Side-chain swaps in a minibinder against a bacterial XRE family transcriptional regulator

The target is a bacterial transcriptional regulator of the XRE family.

Target sequence: MDIRDVFGKNLKLYRLKIGISQDALAAKMGVDRAHVSSMERGQQNVTIITLWHAALALDVKPAALLDDQAQD

Starting binder sequence: MSPEERERIMLEPVREAMKEVAEEAKKNPRLKRNFLMVLFGGPGPIEEVVEEKKRTGEISSSEGAVFLEIYRLLMSS

Co-folded model of the target and the binder:
Amino acid sequence: MDIRDVFGKNLKLYRLKIGISQDALAAKMGVDRAHVSSMERGQQNVTIITLWHAALALDVKPAALLDDQAQD
Amino acid sequence: MSPEERERIMLEPVREAMKEVAEEAKKNPRLKRNFLMVLFGGPGPIEEVVEEKKRTGEISSSEGAVFLEIYRLLMSS
Repeated sequence: MDIRDVFGKNLKLYRLKIGISQDALAAKMGVDRAHVSSMERGQQNVTIITLWHAALALDVKPAALLDDQAQD
Repeated sequence: MSPEERERIMLEPVREAMKEVAEEAKKNPRLKRNFLMVLFGGPGPIEEVVEEKKRTGEISSSEGAVFLEIYRLLMSS
């Protein structure tokens, strides 16, 4: 599975677990909603900075966003 | 403060967080594979990948130093 898909699926998984919208996650990350939407669809490169920001916003370890066993 | 120093300070928490991912990845082959994909984004020798990303402006020199440090930590015993 592509790392962009892994990250995007986990981003959505954890966002939904804490019950926030894409707009709310975008605000926490300092990006617009369209950027969050494209990340969740696996359409953005994953950088260490984005990984770190997402982990902070969702209050998870960065490694959790790279876990491809949690998605199914 | 120079732009380089400002960026280095901003990257310090990122660097620390990625070191923790690397330590976890040493114990978890699936995480290691996925983390390498984040660091490299593709095939090739790590130093050449980093230099190419620096040449194109995709990453700064400070980001490149973080990449190499984390890669070496990840590959250590």

All structures and binding changes described here are computational predictions, not measurements.

Trial 1. P13V and E24W alter the binder's first helix, where Pro13 rests against target Trp52 and Glu24 forms a salt bridge with target Lys61. Provided both swaps are present, the binder's hold is predicted to loosen greatly. No reliable bound arrangement emerges, so neither swap can be singled out, and the starting design remains the running best.

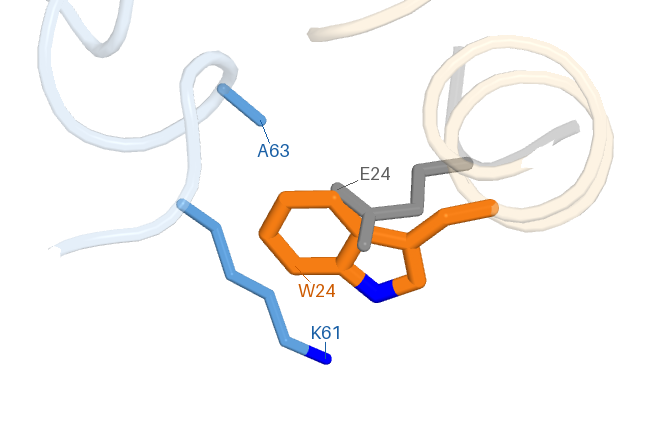
E24W near target Lys61 and Ala63, with the old side chain in gray, the new one in orange and target residues in blue. These views use one predicted model apiece and draw its polar contacts as dashes; the text follows the consensus of the predictions, so the two can differ.

Trial 2. L31S and V38A shrink two second-helix residues: Leu31, which touches target Ala63 and Leu66, and Val38, which touches target Ile3, Val46 and Leu66. One would expect this variant to bind far more weakly than the running best. It cannot be placed confidently on the target, plausibly because too much nonpolar surface is removed, and is dropped.

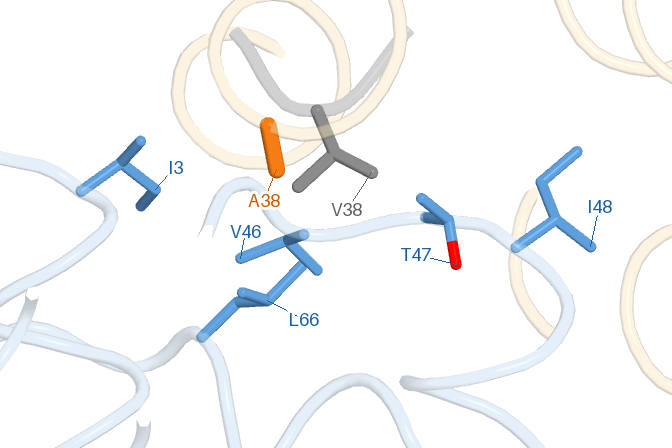
V38A among target Ile3, Val46, Thr47, Ile48 and Leu66.

Trial 3. E24P and F35Y replace binder Glu24, paired with target Lys61, and second-helix Phe35, which lies against target Leu66. They yield a binder predicted to grip much less firmly, and neither is kept. The binding geometry is unresolved. Proline could disrupt the helix, or the tyrosine hydroxyl could be costly to bury.

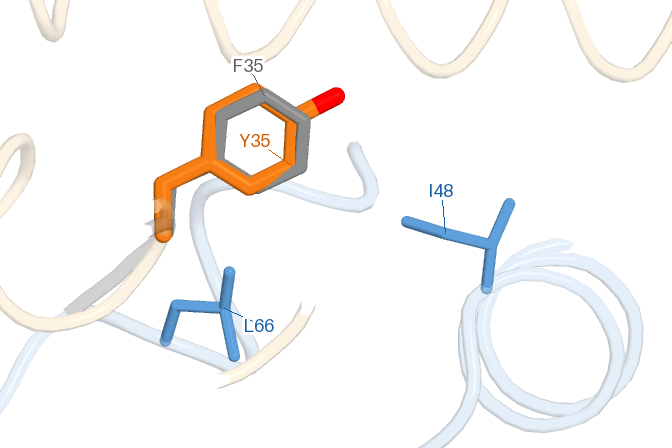
F35Y beside target Ile48 and Leu66.

Trial 4. L31W and V38Y put large aromatics where binder Leu31 and Val38 together cover target Ile3, Val46, Ala63 and Leu66. Predicted binding under these swaps is severely impaired, and they are discarded. No convincing complex forms in the model, perhaps because the rings crowd a surface that accommodates smaller aliphatic groups.

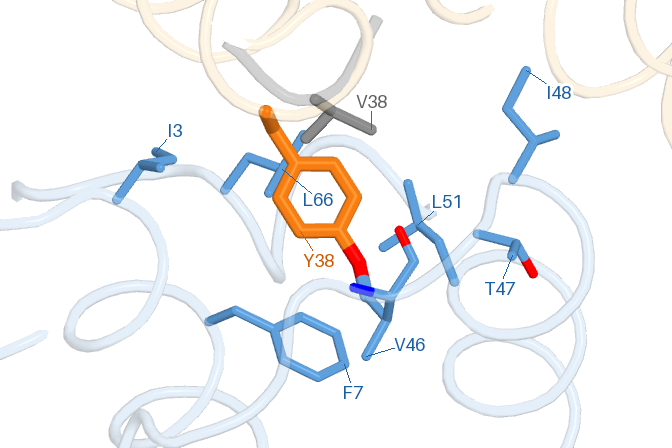
V38Y among target Ile3, Phe7, Val46, Ile48, Leu51 and Leu66.

Trial 5. V21L changes a first-helix contact with target Pro62, while N34L replaces a second-helix asparagine that touches target Ile3 and hydrogen-bonds to the backbone of target Leu66. With both present, the binder's hold is expected to stay about the same, and the running best stands. Binder Leu21 reaches target Pro62 and Ala63, and binder Leu34 meets target Met1, Ile3, Leu66 and Asp68. The added packing may offset losing both the hydrogen bond and binder Arg33's salt bridge to target Asp68.

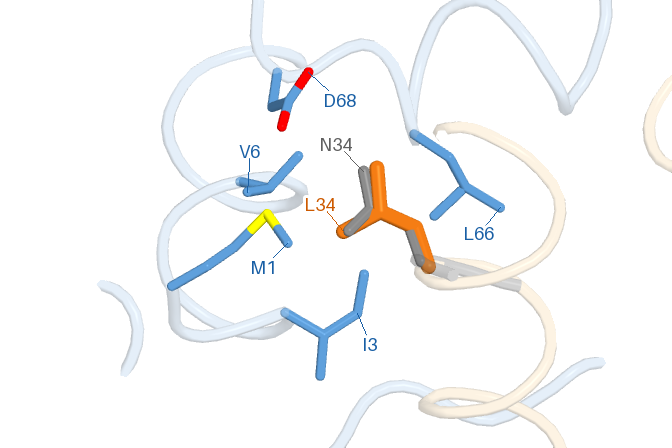
N34L with target Met1, Ile3, Val6, Leu66 and Asp68.

Trial 6. F35L trims the binder side chain lying on target Leu66, and S62R changes a fourth-helix serine with no lasting target contact. One would expect this variant to bind more tightly, and it becomes the running best. Binder Leu35 only grazes target Leu66, and binder Arg62 finds no steady partner. Binder Val21 gains target Ala63, while binder Met18 loses target Pro62. These contacts do not explain the gain.

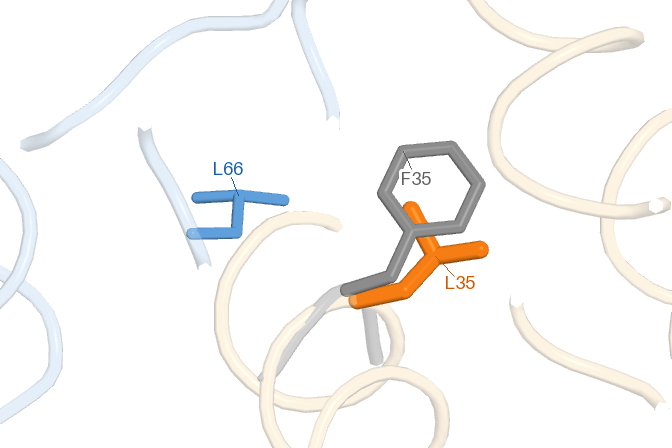
F35L beside target Leu66.

Trial 7. L31I moves the branch point of the binder side chain touching target Ala63 and Leu66. It yields a binder predicted to grip more firmly and is carried forward. Binder Ile31 keeps target Ala63 and trades Leu66 for Asp67, which also gains a hydrogen bond from binder Asn28 and a salt bridge from binder Arg30. Binder Glu24 picks up target Ala63, although binder Val38 leaves target Leu66. The new shape probably seats the second helix in a way that favors these polar contacts.

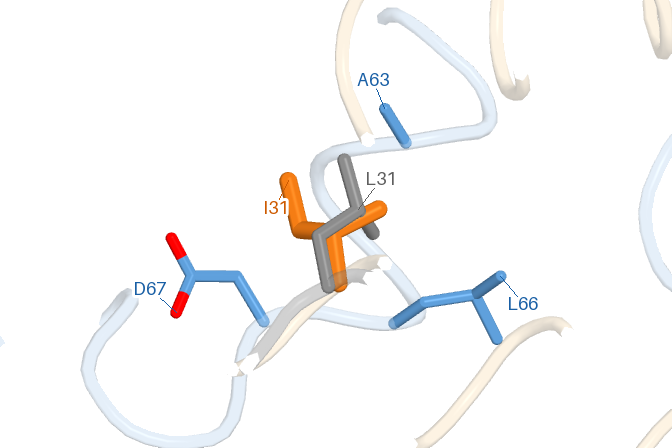
L31I with target Ala63, Leu66 and Asp67.

Trial 8. A17G, N34M, F40K and F67K come together. Binder Ala17 brushes target Trp52 and Pro62, and binder Asn34 touches target Ile3 and Leu66, hydrogen-bonding to the latter's backbone. Binder Phe40 has no steady partner, while fourth-helix Phe67 rests on target Ile48. Predicted binding under these swaps is improved, and all four are kept. Binder Met34 spans target Ile3, Val6, Leu66 and Asp68. Of the other new residues, Gly17 skims target Trp52, Lys40 stays unengaged and Lys67 retains target Ile48. Binder Met10 gains target Ile49 and His53, and binder Ile31 regains target Leu66, though some first-helix packing against target Trp52 and Ala63 fades. Flexible methionine may fill its largely nonpolar site well, but its contribution is not isolated.

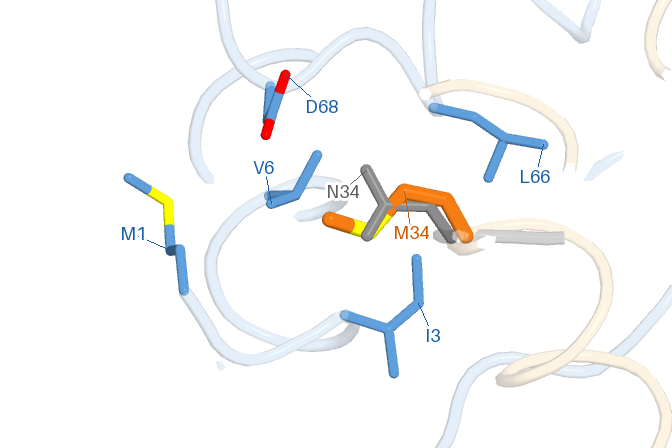
N34M with target Met1, Ile3, Val6, Leu66 and Asp68.

Trial 9. P13L and M34F replace binder Pro13, now only skimming target Trp52, and binder Met34, which contacts target Ile3, Val6, Leu66 and Asp68. Provided both are present, the binder's hold is predicted to loosen, so the running best is unchanged. Binder Leu13 settles against target Trp52 and binder Phe34 keeps methionine's partners, but binder Met10 loses target His53. A rigid ring may fit less comfortably, though either swap could be responsible.

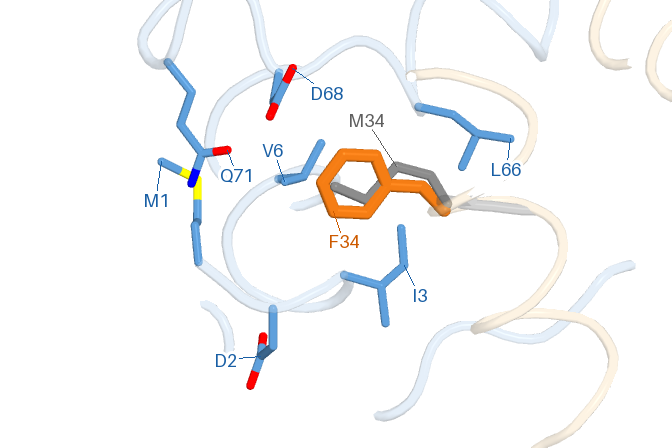
M34F among target Met1, Ile3, Val6, Leu66 and Asp68.

Trial 10. M37L alters a second-helix contact with target Ile3, and E63N shortens a fourth-helix side chain lying against target Ile49. One would expect this variant to bind more weakly, and it is set aside. Binder Leu37 retains target Ile3, but binder Asn63 scarcely reaches target Ile48 and Ile49. Among other shifts, target Ile48 exchanges binder Met18 for binder Ile70, and binder Met10 loses target His53. The shorter reach of asparagine may contribute.

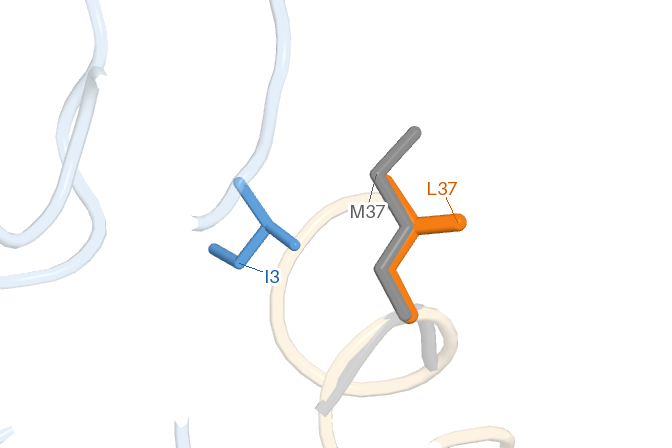
M37L beside target Ile3.

Trial 11. L35F restores the ring at binder Leu35, by now resting on target Leu66, and K67I replaces the binder lysine touching target Ile48. The pair yields a binder predicted to grip more firmly, which becomes the running best. Binder Phe35 keeps target Leu66, whereas binder Ile67 only grazes target Ile48. Binder Pro13 and Met18 gain target Trp52 and Met18 recovers target Pro62, while binder Ile31 loses target Ala63. Closer seating of the first helix may explain the gain. Since both directions of the swap at binder position 35 accompany improvements, neither residue is shown to be superior alone.

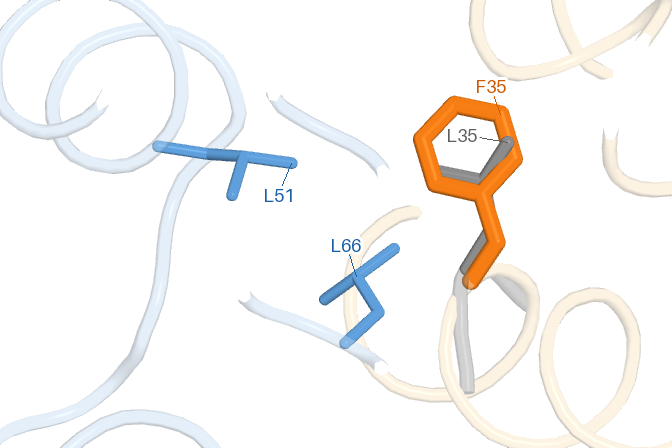
L35F with target Leu51 and Leu66.

Trial 12. R33Q removes the charge of second-helix Arg33, which forms a salt bridge with target Asp68. Predicted binding under this swap is essentially preserved, and the running best keeps arginine. Binder Gln33 has no lasting target contact, suggesting that the bridge adds little, perhaps because binder Arg30 also pairs with target Asp68.

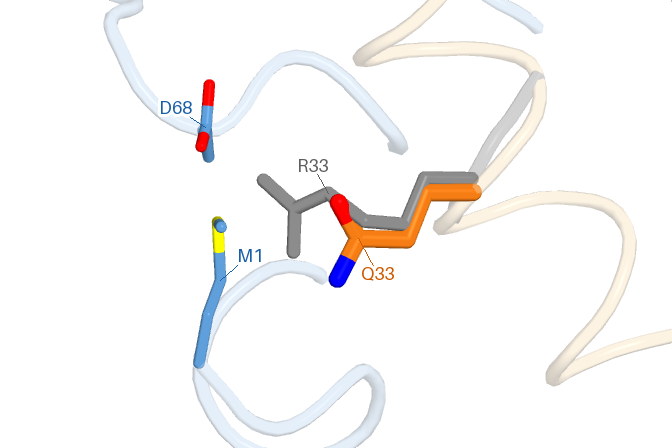
R33Q near target Met1 and Asp68.

Trial 13. P13R and V14I change first-helix neighbors, Pro13 against target Trp52 and Val14 against target Ile48 and Trp52. With both present, the binder's hold is expected to remain much the same, and neither is adopted. Both new residues keep those partners. Binder Ile14 adds target Ile49 while binder Met10 loses it, so packing seems merely redistributed.

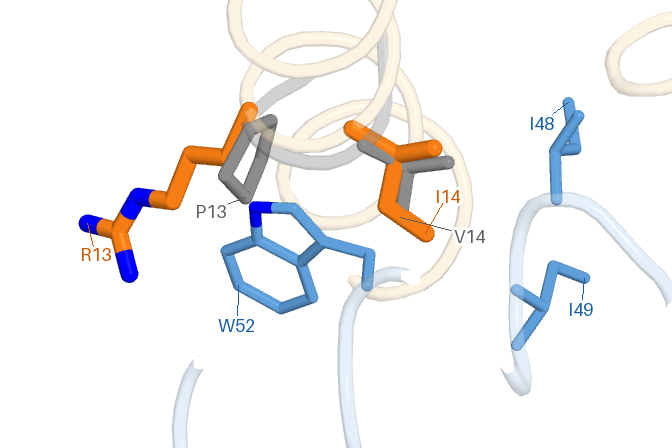
V14I and P13R with target Ile48, Ile49 and Trp52.

Trial 14. M18V and V21I replace binder Met18, which reaches target Ile48, Leu51, Trp52 and Pro62, and binder Val21, which touches target Pro62. One would expect this variant to bind far more weakly, and it is dropped. Binder Val18 has no steady contact, binder Ile21 moves to target Trp52, binder Pro13 shifts toward target Leu56, and binder Ile31 leaves target Leu66. The first helix appears to slide, plausibly because valine is too short to anchor it as methionine does.

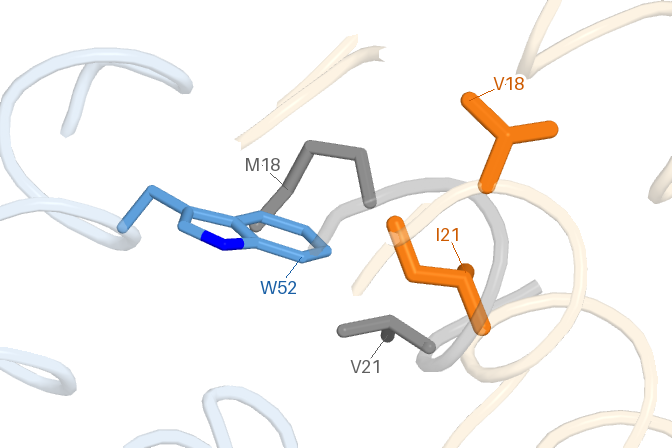
M18V and V21I near target Trp52, with the earlier binder overlaid on the variant's pose.

Trial 15. P13L, E24L, L39M and E63Q span three binder helices. Pro13 touches target Trp52, Glu24 touches target Ala63, Leu39 grazes target Ile48, and Glu63 lies against target Ile48 and Ile49. The swaps yield a binder predicted to grip much less firmly, and none is kept. Its placement is too uncertain for contacts to explain the loss.

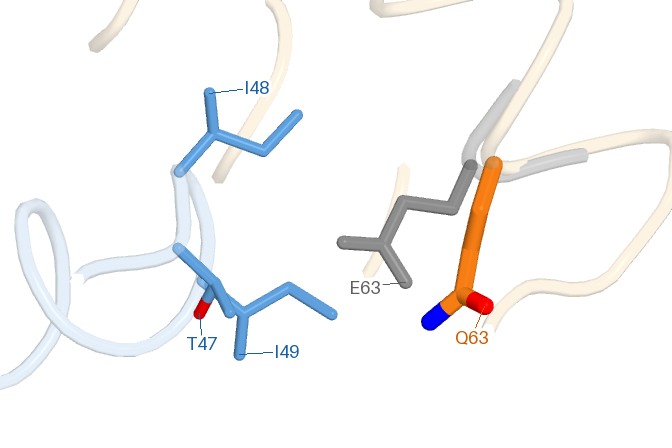
E63Q near target Thr47, Ile48 and Ile49, with the variant overlaid on the earlier design's pose.

Trial 16. V66W enlarges fourth-helix Val66, which sits against target Ile48. Predicted binding under this swap is impaired, so valine stays. Binder Trp66 still touches target Ile48, but binder Met10 and Leu11 both lose target Ile49. The bulky indole probably disturbs neighboring packing without finding a new partner.

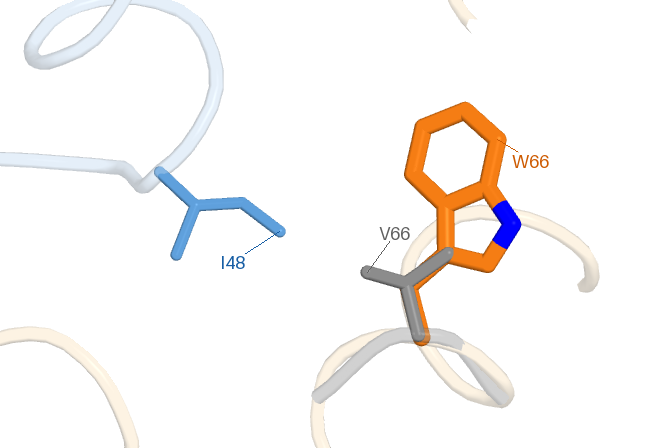
V66W beside target Ile48.

Trial 17. M18F, V21T, F35P and E63Q alter four contacting residues. Binder Met18 meets target Ile48, Leu51, Trp52 and Pro62, and binder Val21 shares that proline. Binder Phe35 touches target Leu66, and binder Glu63 touches target Ile48 and Ile49. Provided all four swaps are present, the binder's hold is predicted to loosen sharply, and they are discarded. No dependable complex emerges. Proline within the second helix is a plausible cause, although the other swaps may contribute.

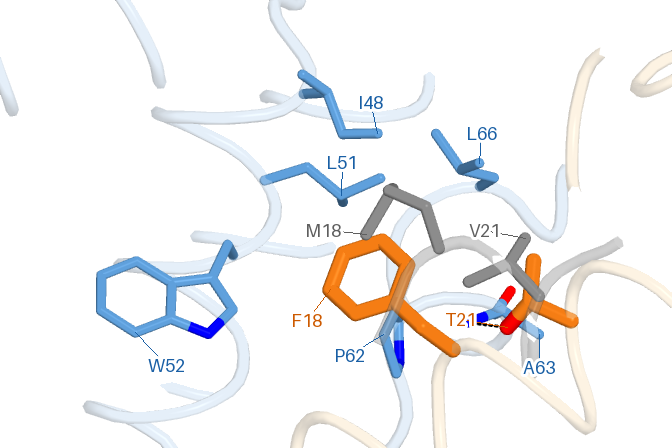
M18F and V21T among target Ile48, Leu51, Trp52, Pro62, Ala63 and Leu66.

The overall best is the design from trial 11, predicted to bind far better than the start and with a confidently modelled interface. It carries A17G, L31I, N34M, F40K, S62R and F67I, with binder position 35 back at phenylalanine.

Final binder sequence: MSPEERERIMLEPVREGMKEVAEEAKKNPRIKRMFLMVLKGGPGPIEEVVEEKKRTGEISSREGAVILEIYRLLMSS

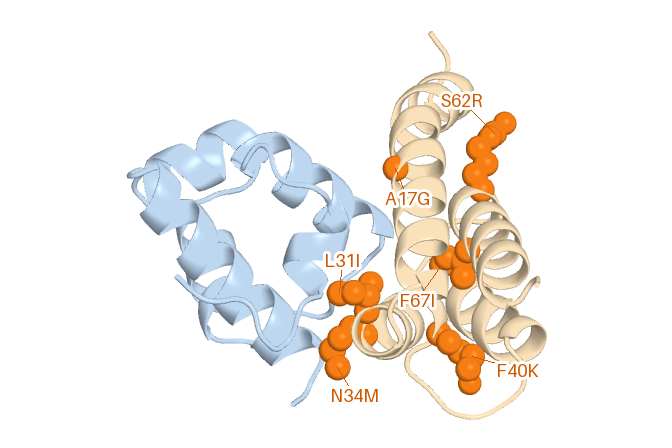
The final complex, with the target in pale blue, the binder in pale orange and side chains that differ from the start as orange spheres.

The predictions favor a mainly nonpolar binder face with closely matched side-chain sizes. On the first helix, long, flexible Met18 reaches target Ile48, Leu51, Trp52 and Pro62, flanked by aliphatic residues at positions 14 and 21, while Met10 and Leu11 cover target Ile49. On the second helix, the favored set is Ile31 and a hydrophobic residue at 35 against target Leu66, with Met34, Met37 and compact Val38 around target Ile3. Only isoleucine at 31 has a benefit isolated by a single swap. On the fourth helix, small Val66 and long Glu63 lie against target Ile48. At the polar edge, binder Arg30 pairs with target Asp67 and Asp68, whereas the charge of binder Arg33 appears dispensable.

The predictions disfavor tryptophan at binder position 66. With less certainty, because the swaps come in combination, they also argue against shrinking or greatly enlarging binder positions 31 and 38, replacing Met18, Glu24 or Glu63, placing a ring at 34, and introducing proline into the contacting helices.